# Nanobody recognition of a TonB C-terminal domain

The surface covered by this nanobody is an exposed β-strand edge beside a hydrophobic patch, with charged side chains around its rim. It belongs to a TonB C-terminal domain-containing protein from Acidobacteriota, and the sequence here may be one domain of that protein.

Target: MRVTYTPKPSYTDSARQNQVQGKVTLRVTFLASGGIGNISTVKGLPNGLTEQAIAAARAIRFTPAMVNGQPRSVTRQVEFNFAIY

Starting nanobody: QVQLVESGGGLVQPGGSLRLSCAASGIDFRSSDVGWYRQAPGKQRELVARSDTDGKLYYADSVKGRFTISRDNDKSTVYLQMNSLKPEDTAVYYCNIKELFSYNRFSITSWGQGTQVTVSS

Predicted starting complex, target first:
Amino acid sequence: MRVTYTPKPSYTDSARQNQVQGKVTLRVTFLASGGIGNISTVKGLPNGLTEQAIAAARAIRFTPAMVNGQPRSVTRQVEFNFAIY
Amino acid sequence: QVQLVESGGGLVQPGGSLRLSCAASGIDFRSSDVGWYRQAPGKQRELVARSDTDGKLYYADSVKGRFTISRDNDKSTVYLQMNSLKPEDTAVYYCNIKELFSYNRFSITSWGQGTQVTVSS
């Protein structure tokens, strides 16, 4: 499986005001069909940042994993890092 | 397509040595943090050694001075040289590769299937 587009999740106004930073870790299923399947949260952040990361994960574009010439669904951990500069 | 091919595990006597290899394909290896984890039966998976993209190396205290991680970016391969092996080193050893994207704002982790290391007389 190869990621071809990585979206940039948006900061929420409340997370910026509260100086919330860190990593949101998700478990994402990359479907054999080329779509995004189940998304579960491994570690979240408050103030809407988990929800922003989930929305970004749904917009990931990728080439499906291939096993013996057949596309296969795979599940990977992905991380979105939120930092205020 | 990302593929991780581990090799070099086996049975060895205490005091012996093994060299683990993990060859990666379908990733930008130079832009990845790479490392080795291990899991003994009934225990949680633990970090053994890591080689970050900035050249920093990290070792678990239990292996310092005995194990050496190295990487060959031209061959997309990470190695673990294990010397002075002890029965406590018996575990399944997993290659771990963390691909970094978007100036480290996004990453994806891939695991090898593991290679058994058994240290026994």

All structures and binding effects described here are computed predictions, not laboratory measurements. Numbering runs sequentially along each chain rather than following an antibody scheme, and residues are the nanobody's unless marked as the target's.

The nanobody's third binding loop, CDR3, lies along the strand edge. Arg105, Ser107 and Thr109 make backbone hydrogen bonds with target Asn81, Glu79 and Gln77, respectively. Between them, Phe106 rests on target Thr6, Ile60, Val78 and Phe80, and Ile108 on target Val3, Arg76 and Val78. Each variant is built on, and compared with, the best sequence so far, called the working design.

## The paired strand and its neighbours

What does N104L/T109H do?

Prediction: The variant is expected to be a weaker binder and is set aside. Leu104, like asparagine, only grazes target Asn81. His109 keeps the backbone bond, adds packing against target Gln77 and Glu79, and hydrogen-bonds to the latter. These added contacts do not explain the decline.

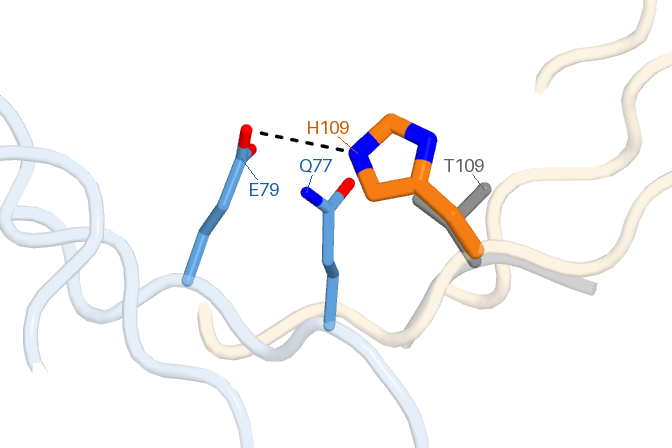
T109H is shown with the old side chain in gray, the new one in orange, and target Gln77 and Glu79 in blue. Throughout, dashed lines are the polar contacts of just the one model drawn; the text counts only contacts that most of the models share.

How does S107R/I108V fare?

Prediction: It scores far below the working design. No reliable bound arrangement emerges, so its contacts are unknown. Valine may be too short to cover the target surface under Ile108, or arginine may be hard to accommodate in the middle of the paired strand.

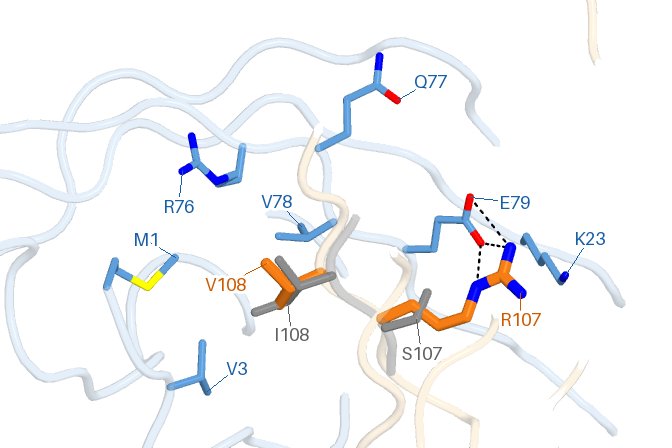
S107R/I108V is shown near target Val3, Lys23, Arg76, Val78 and Glu79.

What follows from K98A/I108Y?

Prediction: Predicted binding is greatly reduced, and the nanobody cannot be placed with confidence. Alanine cannot form the salt bridge that Lys98 makes with target Glu79, while tyrosine may be too bulky for the site of Ile108. Either could be responsible.

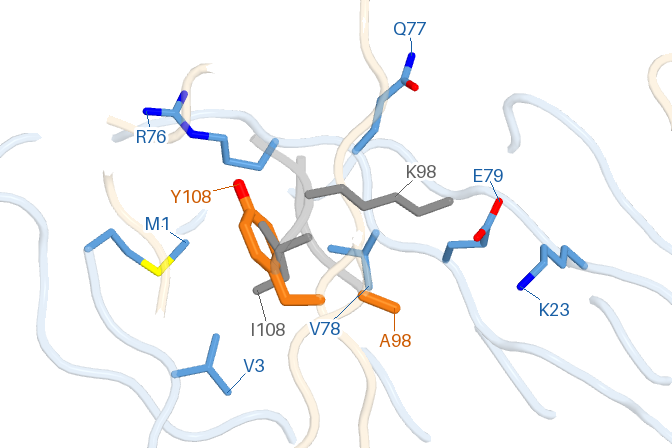
K98A/I108Y appears with target Val3, Lys23, Arg76, Val78 and Glu79.

What is the effect of S102G/T109V?

Prediction: Predicted binding is improved, and this becomes the working design. Gly102 gives up serine's hydrogen bond to target Thr6. Val109 swaps a hydroxyl for a methyl, retaining the backbone bond and resting against target Gln77 and Glu79. Elsewhere, Arg105 gains packing with target Lys8 and Ser110 a hydrogen bond to target Arg76, while Ile108 leaves target Val78.

Valine may suit the hydrocarbon stems of its polar neighbours. However, His109 reaches the same residues in a lower-scoring variant, and neither mutation is tested alone.

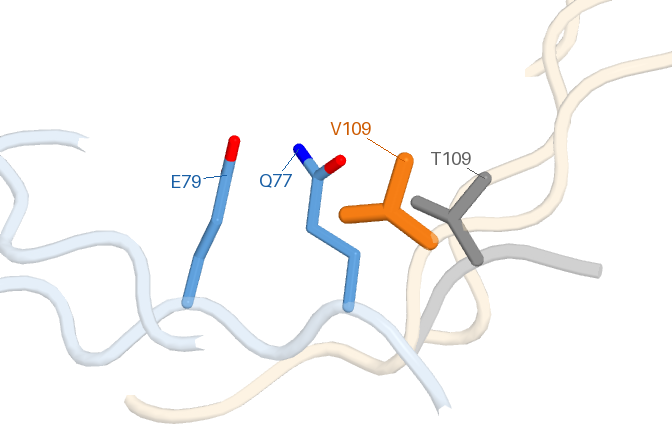
T109V is drawn beside target Gln77 and Glu79.

How does K98R/V109L compare?

Prediction: Predicted binding is essentially unchanged, so Lys98 and Val109 stay. Arginine preserves both the salt bridge to target Glu79 and the proximity to the like-charged target Lys23. Leu109 keeps the backbone bond and the packing with target Glu79, though not with target Gln77. Conserving charge and hydrophobicity seems sufficient for this pair.

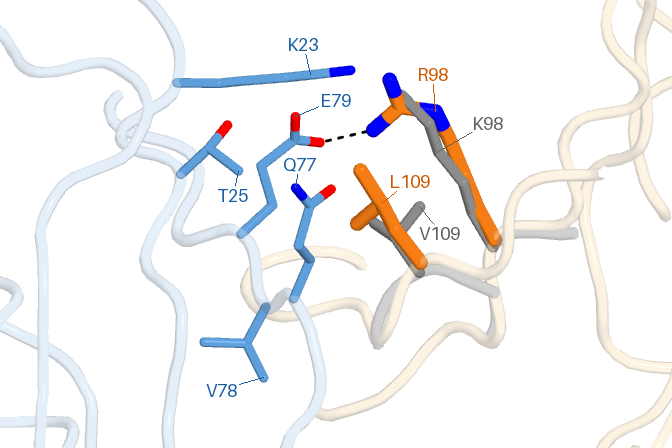
K98R/V109L is shown with target Lys23, Gln77 and Glu79.

## The hydrophobic patch and its charged rim

What happens with S107F/I108W?

Prediction: The variant is expected to be a much weaker binder. It yields no dependable complex. Two large rings replace the small Ser107, paired with target Glu79, and the aliphatic Ile108, lying against target Val3 and Arg76. Crowding that prevents strand pairing is a plausible cause.

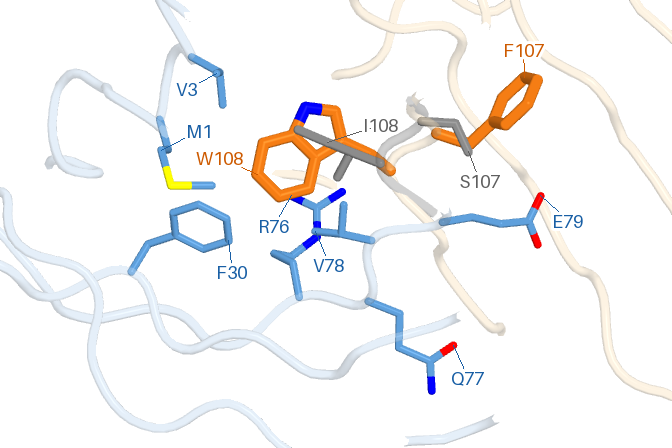
S107F/I108W appears near target Val3, Arg76, Val78 and Glu79.

Where does R105I/F106M stand?

Prediction: It scores above the working design and replaces it. Ile105 maintains the backbone bond to target Asn81 and the packing against target Lys8, without putting a positive charge beside that lysine. Met106 touches all of phenylalanine's partners and also reaches target Val3, which Ile108 releases.

Relief of charge repulsion and the fit of a flexible side chain to an uneven patch are both reasonable explanations, though their shares cannot be separated.

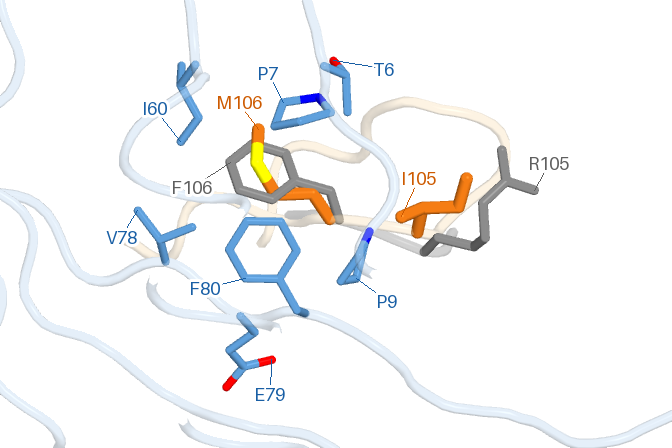
R105I/F106M is drawn with target Thr6, Ile60, Val78 and Phe80.

What does S107I/I108Q do?

Prediction: Predicted binding is sharply reduced, and the bound position is uncertain. Glutamine puts a polar amide where Ile108 leans on target Arg76, and isoleucine adds branched bulk where Ser107 pairs with target Glu79. Lost hydrophobic packing, crowding or both may be at work.

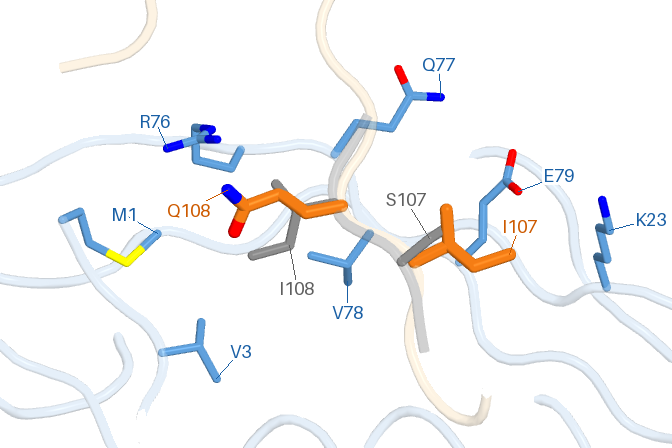
S107I/I108Q is shown near target Val3, Arg76, Val78 and Glu79.

How does K98Y/G102Y fare?

Prediction: This pair scores far below the working design. Tyr98 only brushes target Lys23 and Glu79, so the salt bridge disappears along with the nearby like charge. Tyr102 settles against target Lys8, whereas glycine hardly reaches target Thr6, and Glu99 gains a salt bridge to target Arg76. Losing the positive charge at 98 or the flexibility at 102 may outweigh those gains.

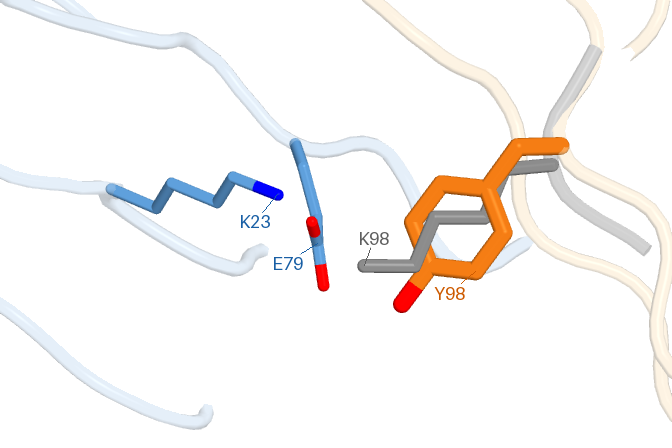
K98Y is drawn beside target Lys23 and Glu79.

What is the effect of T53V/F101Y/M106I?

Prediction: A weaker binder is expected, and the working design stands. Position 53, in CDR2, has no lasting target contact with either side chain. Tyr101 lies on target Val3 and Thr6 just as phenylalanine does. Ile106 loses methionine's contacts with target Val3 and Ile60, suggesting that the shorter, branched chain covers the patch less well. The salt bridge from Glu99 to target Arg76 appears here too.

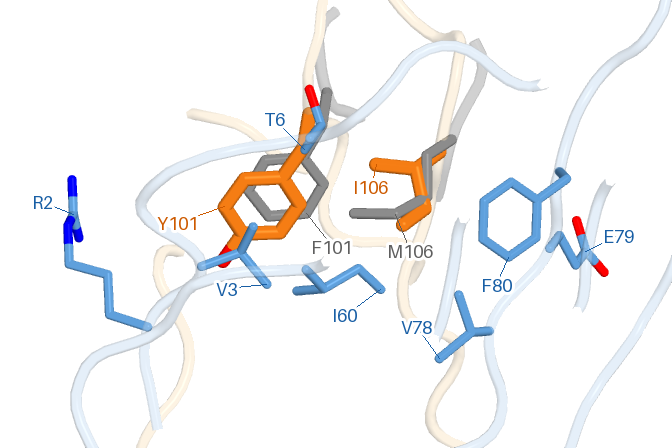
F101Y/M106I appears with target Val3, Thr6, Ile60, Val78 and Phe80.

What follows from D52Y/N104G/I108L?

Prediction: The variant is expected to be a stronger binder, and all three mutations are carried forward. Leu108 keeps isoleucine's contact with target Arg76 and adds target Val78. Glu99 forms a salt bridge with target Arg76, while framework Val2 loses its contact there. Before and after, position 52 has no steady target partner and position 104 only skims target Asn81.

Leucine branches farther from the backbone and may fit the patch better, but indirect effects of Tyr52 or Gly104 on loop shape remain possible.

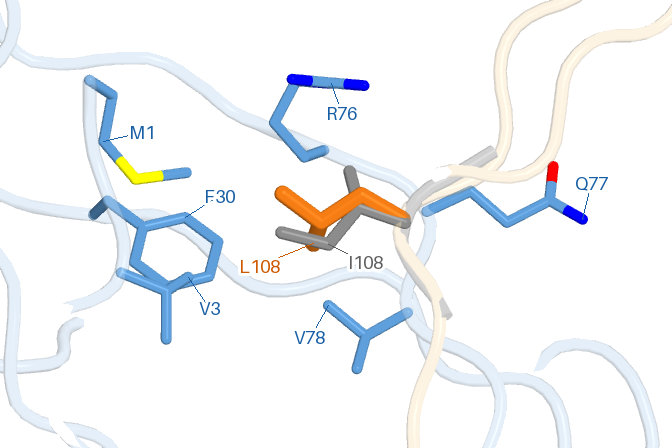
I108L is shown among target Val3, Phe30, Arg76 and Val78.

## The strand centre and the flanking loop

How does K56R/S107A compare?

Prediction: The variant scores about level with the working design and is not adopted. Neither lysine nor arginine at CDR2 position 56 holds a target contact. Ala107 retains the bond to target Glu79, which uses only backbone atoms. Lys98 gains packing with target Glu79 and is no longer close to target Lys23, while Glu99 loses its salt bridge.

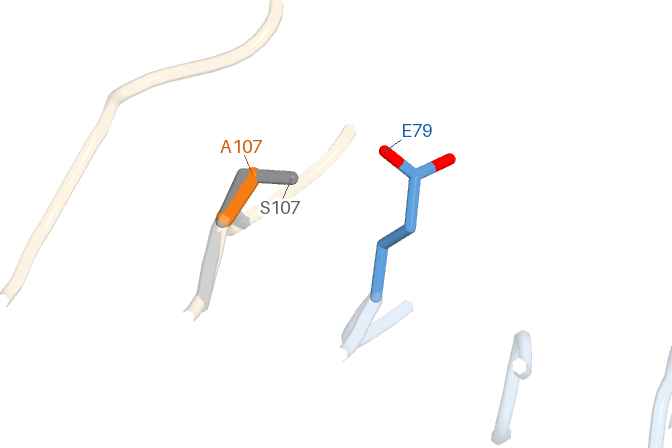
S107A is drawn beside target Glu79.

What happens with Y103G/S107A?

Prediction: Predicted binding is about unchanged, and neither mutation is kept. Position 103 has no persistent target contact with or without its ring. Ala107 again preserves strand pairing, Lys98 gains packing with target Glu79, and the Glu99 salt bridge drops out. Both the ring at 103 and the hydroxyl at 107 appear dispensable.

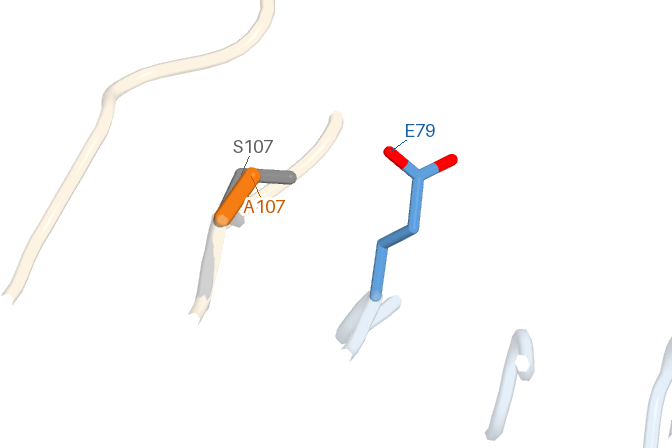
The S107A mutation is shown with target Glu79.

Where does F101Y/M106F/V109I stand?

Prediction: It is expected to be a much weaker binder. Tyr101 and Phe106 touch the same target residues as their predecessors. Ile109 keeps valine's contacts and adds target Glu79, and Leu108 gains target Val3. The contacts leave the drop unexplained, although extra bulk at 106 and 109 together could strain the fit.

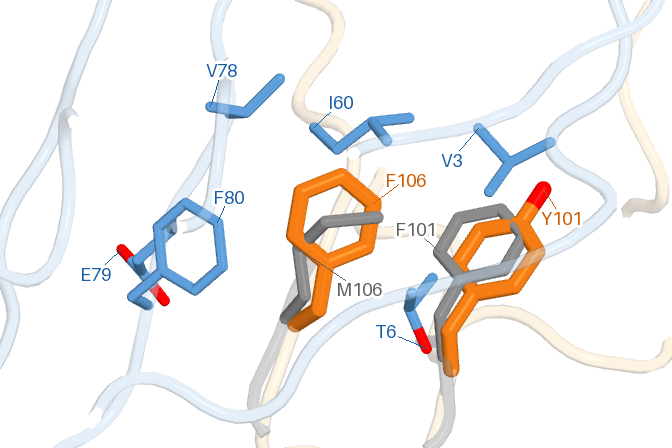
F101Y/M106F appears with target Val3, Thr6, Ile60, Val78 and Phe80.

What does E99D/F101N do?

Prediction: Predicted binding is greatly reduced, with no trustworthy model of the complex. Aspartate keeps the charge of Glu99 but has less reach toward target Arg76. Asparagine removes the ring that covers target Val3 and Thr6. Because other variants lose the Glu99 salt bridge with little effect, loss of the ring is the likelier cause, though it is not isolated.

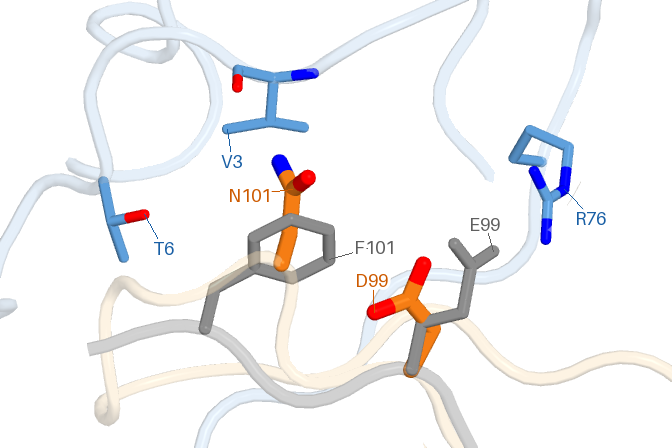
E99D/F101N is laid onto the working design's pose, beside target Val3, Thr6 and Arg76.

How does F101Y/S107A fare?

Prediction: It scores roughly the same as the working design, which is retained. Tyr101 still covers target Val3 and Thr6, Ala107 keeps its backbone bond, and Lys98 gains packing with target Glu79. Tyrosine thus seems tolerated, which points to the accompanying mutations as the source of the earlier declines involving F101Y.

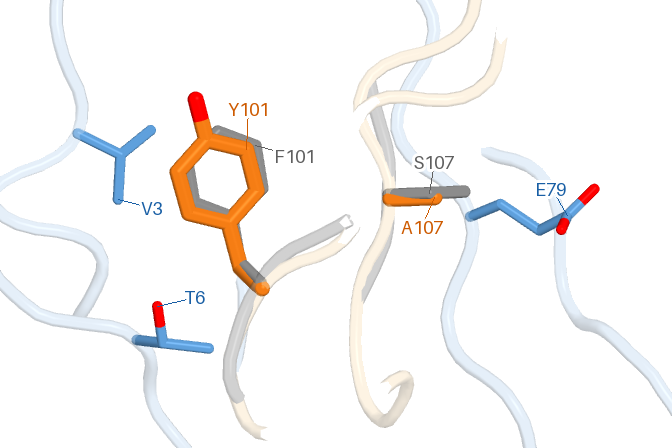
F101Y/S107A is drawn with target Val3, Thr6 and Glu79.

## The whole interface

The best design overall carries D52Y/S102G/N104G/R105I/F106M/I108L/T109V. It is expected to be a much stronger binder than the starting nanobody, and its interface is modelled with confidence.

Final nanobody: QVQLVESGGGLVQPGGSLRLSCAASGIDFRSSDVGWYRQAPGKQRELVARSYTDGKLYYADSVKGRFTISRDNDKSTVYLQMNSLKPEDTAVYYCNIKELFGYGIMSLVSWGQGTQVTVSS

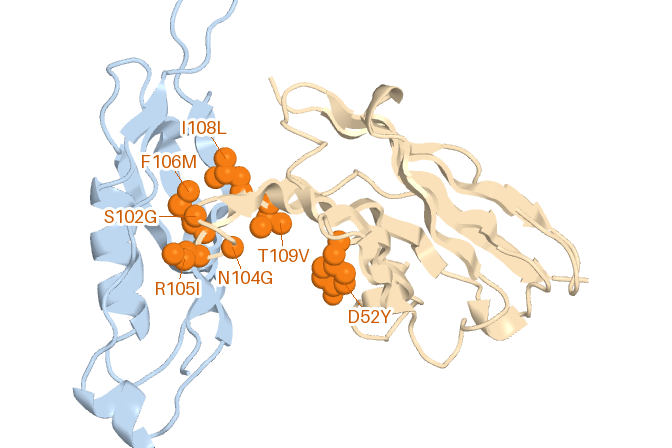
The final complex shows the target in pale blue and the nanobody in pale orange, with side chains that differ from the start as orange spheres.

The predictions favor a CDR3 that pairs with the target's strand edge through the backbone at 105, 107 and 109. The preferred side chains are uncharged and hydrophobic at 105, beside target Lys8, small at 107, and valine or perhaps leucine at 109. Over the hydrophobic patch, they favor flexible Met106, aliphatic Leu108 and an aromatic ring at 101. At the rim, a positive side chain at 98 pairs with target Glu79, while Ser110 and Glu99 meet target Arg76, although the Glu99 salt bridge seems optional.

The changes to avoid, each judged only in combination, are bulk at 107, aromatic, polar or shorter side chains at 108, replacement of Met106 with isoleucine or phenylalanine, and loss of the charge at 98 or the ring at 101. Extra contacts alone do not reliably improve predicted binding, which appears to depend more on side chains that fit the patch while leaving the backbones paired.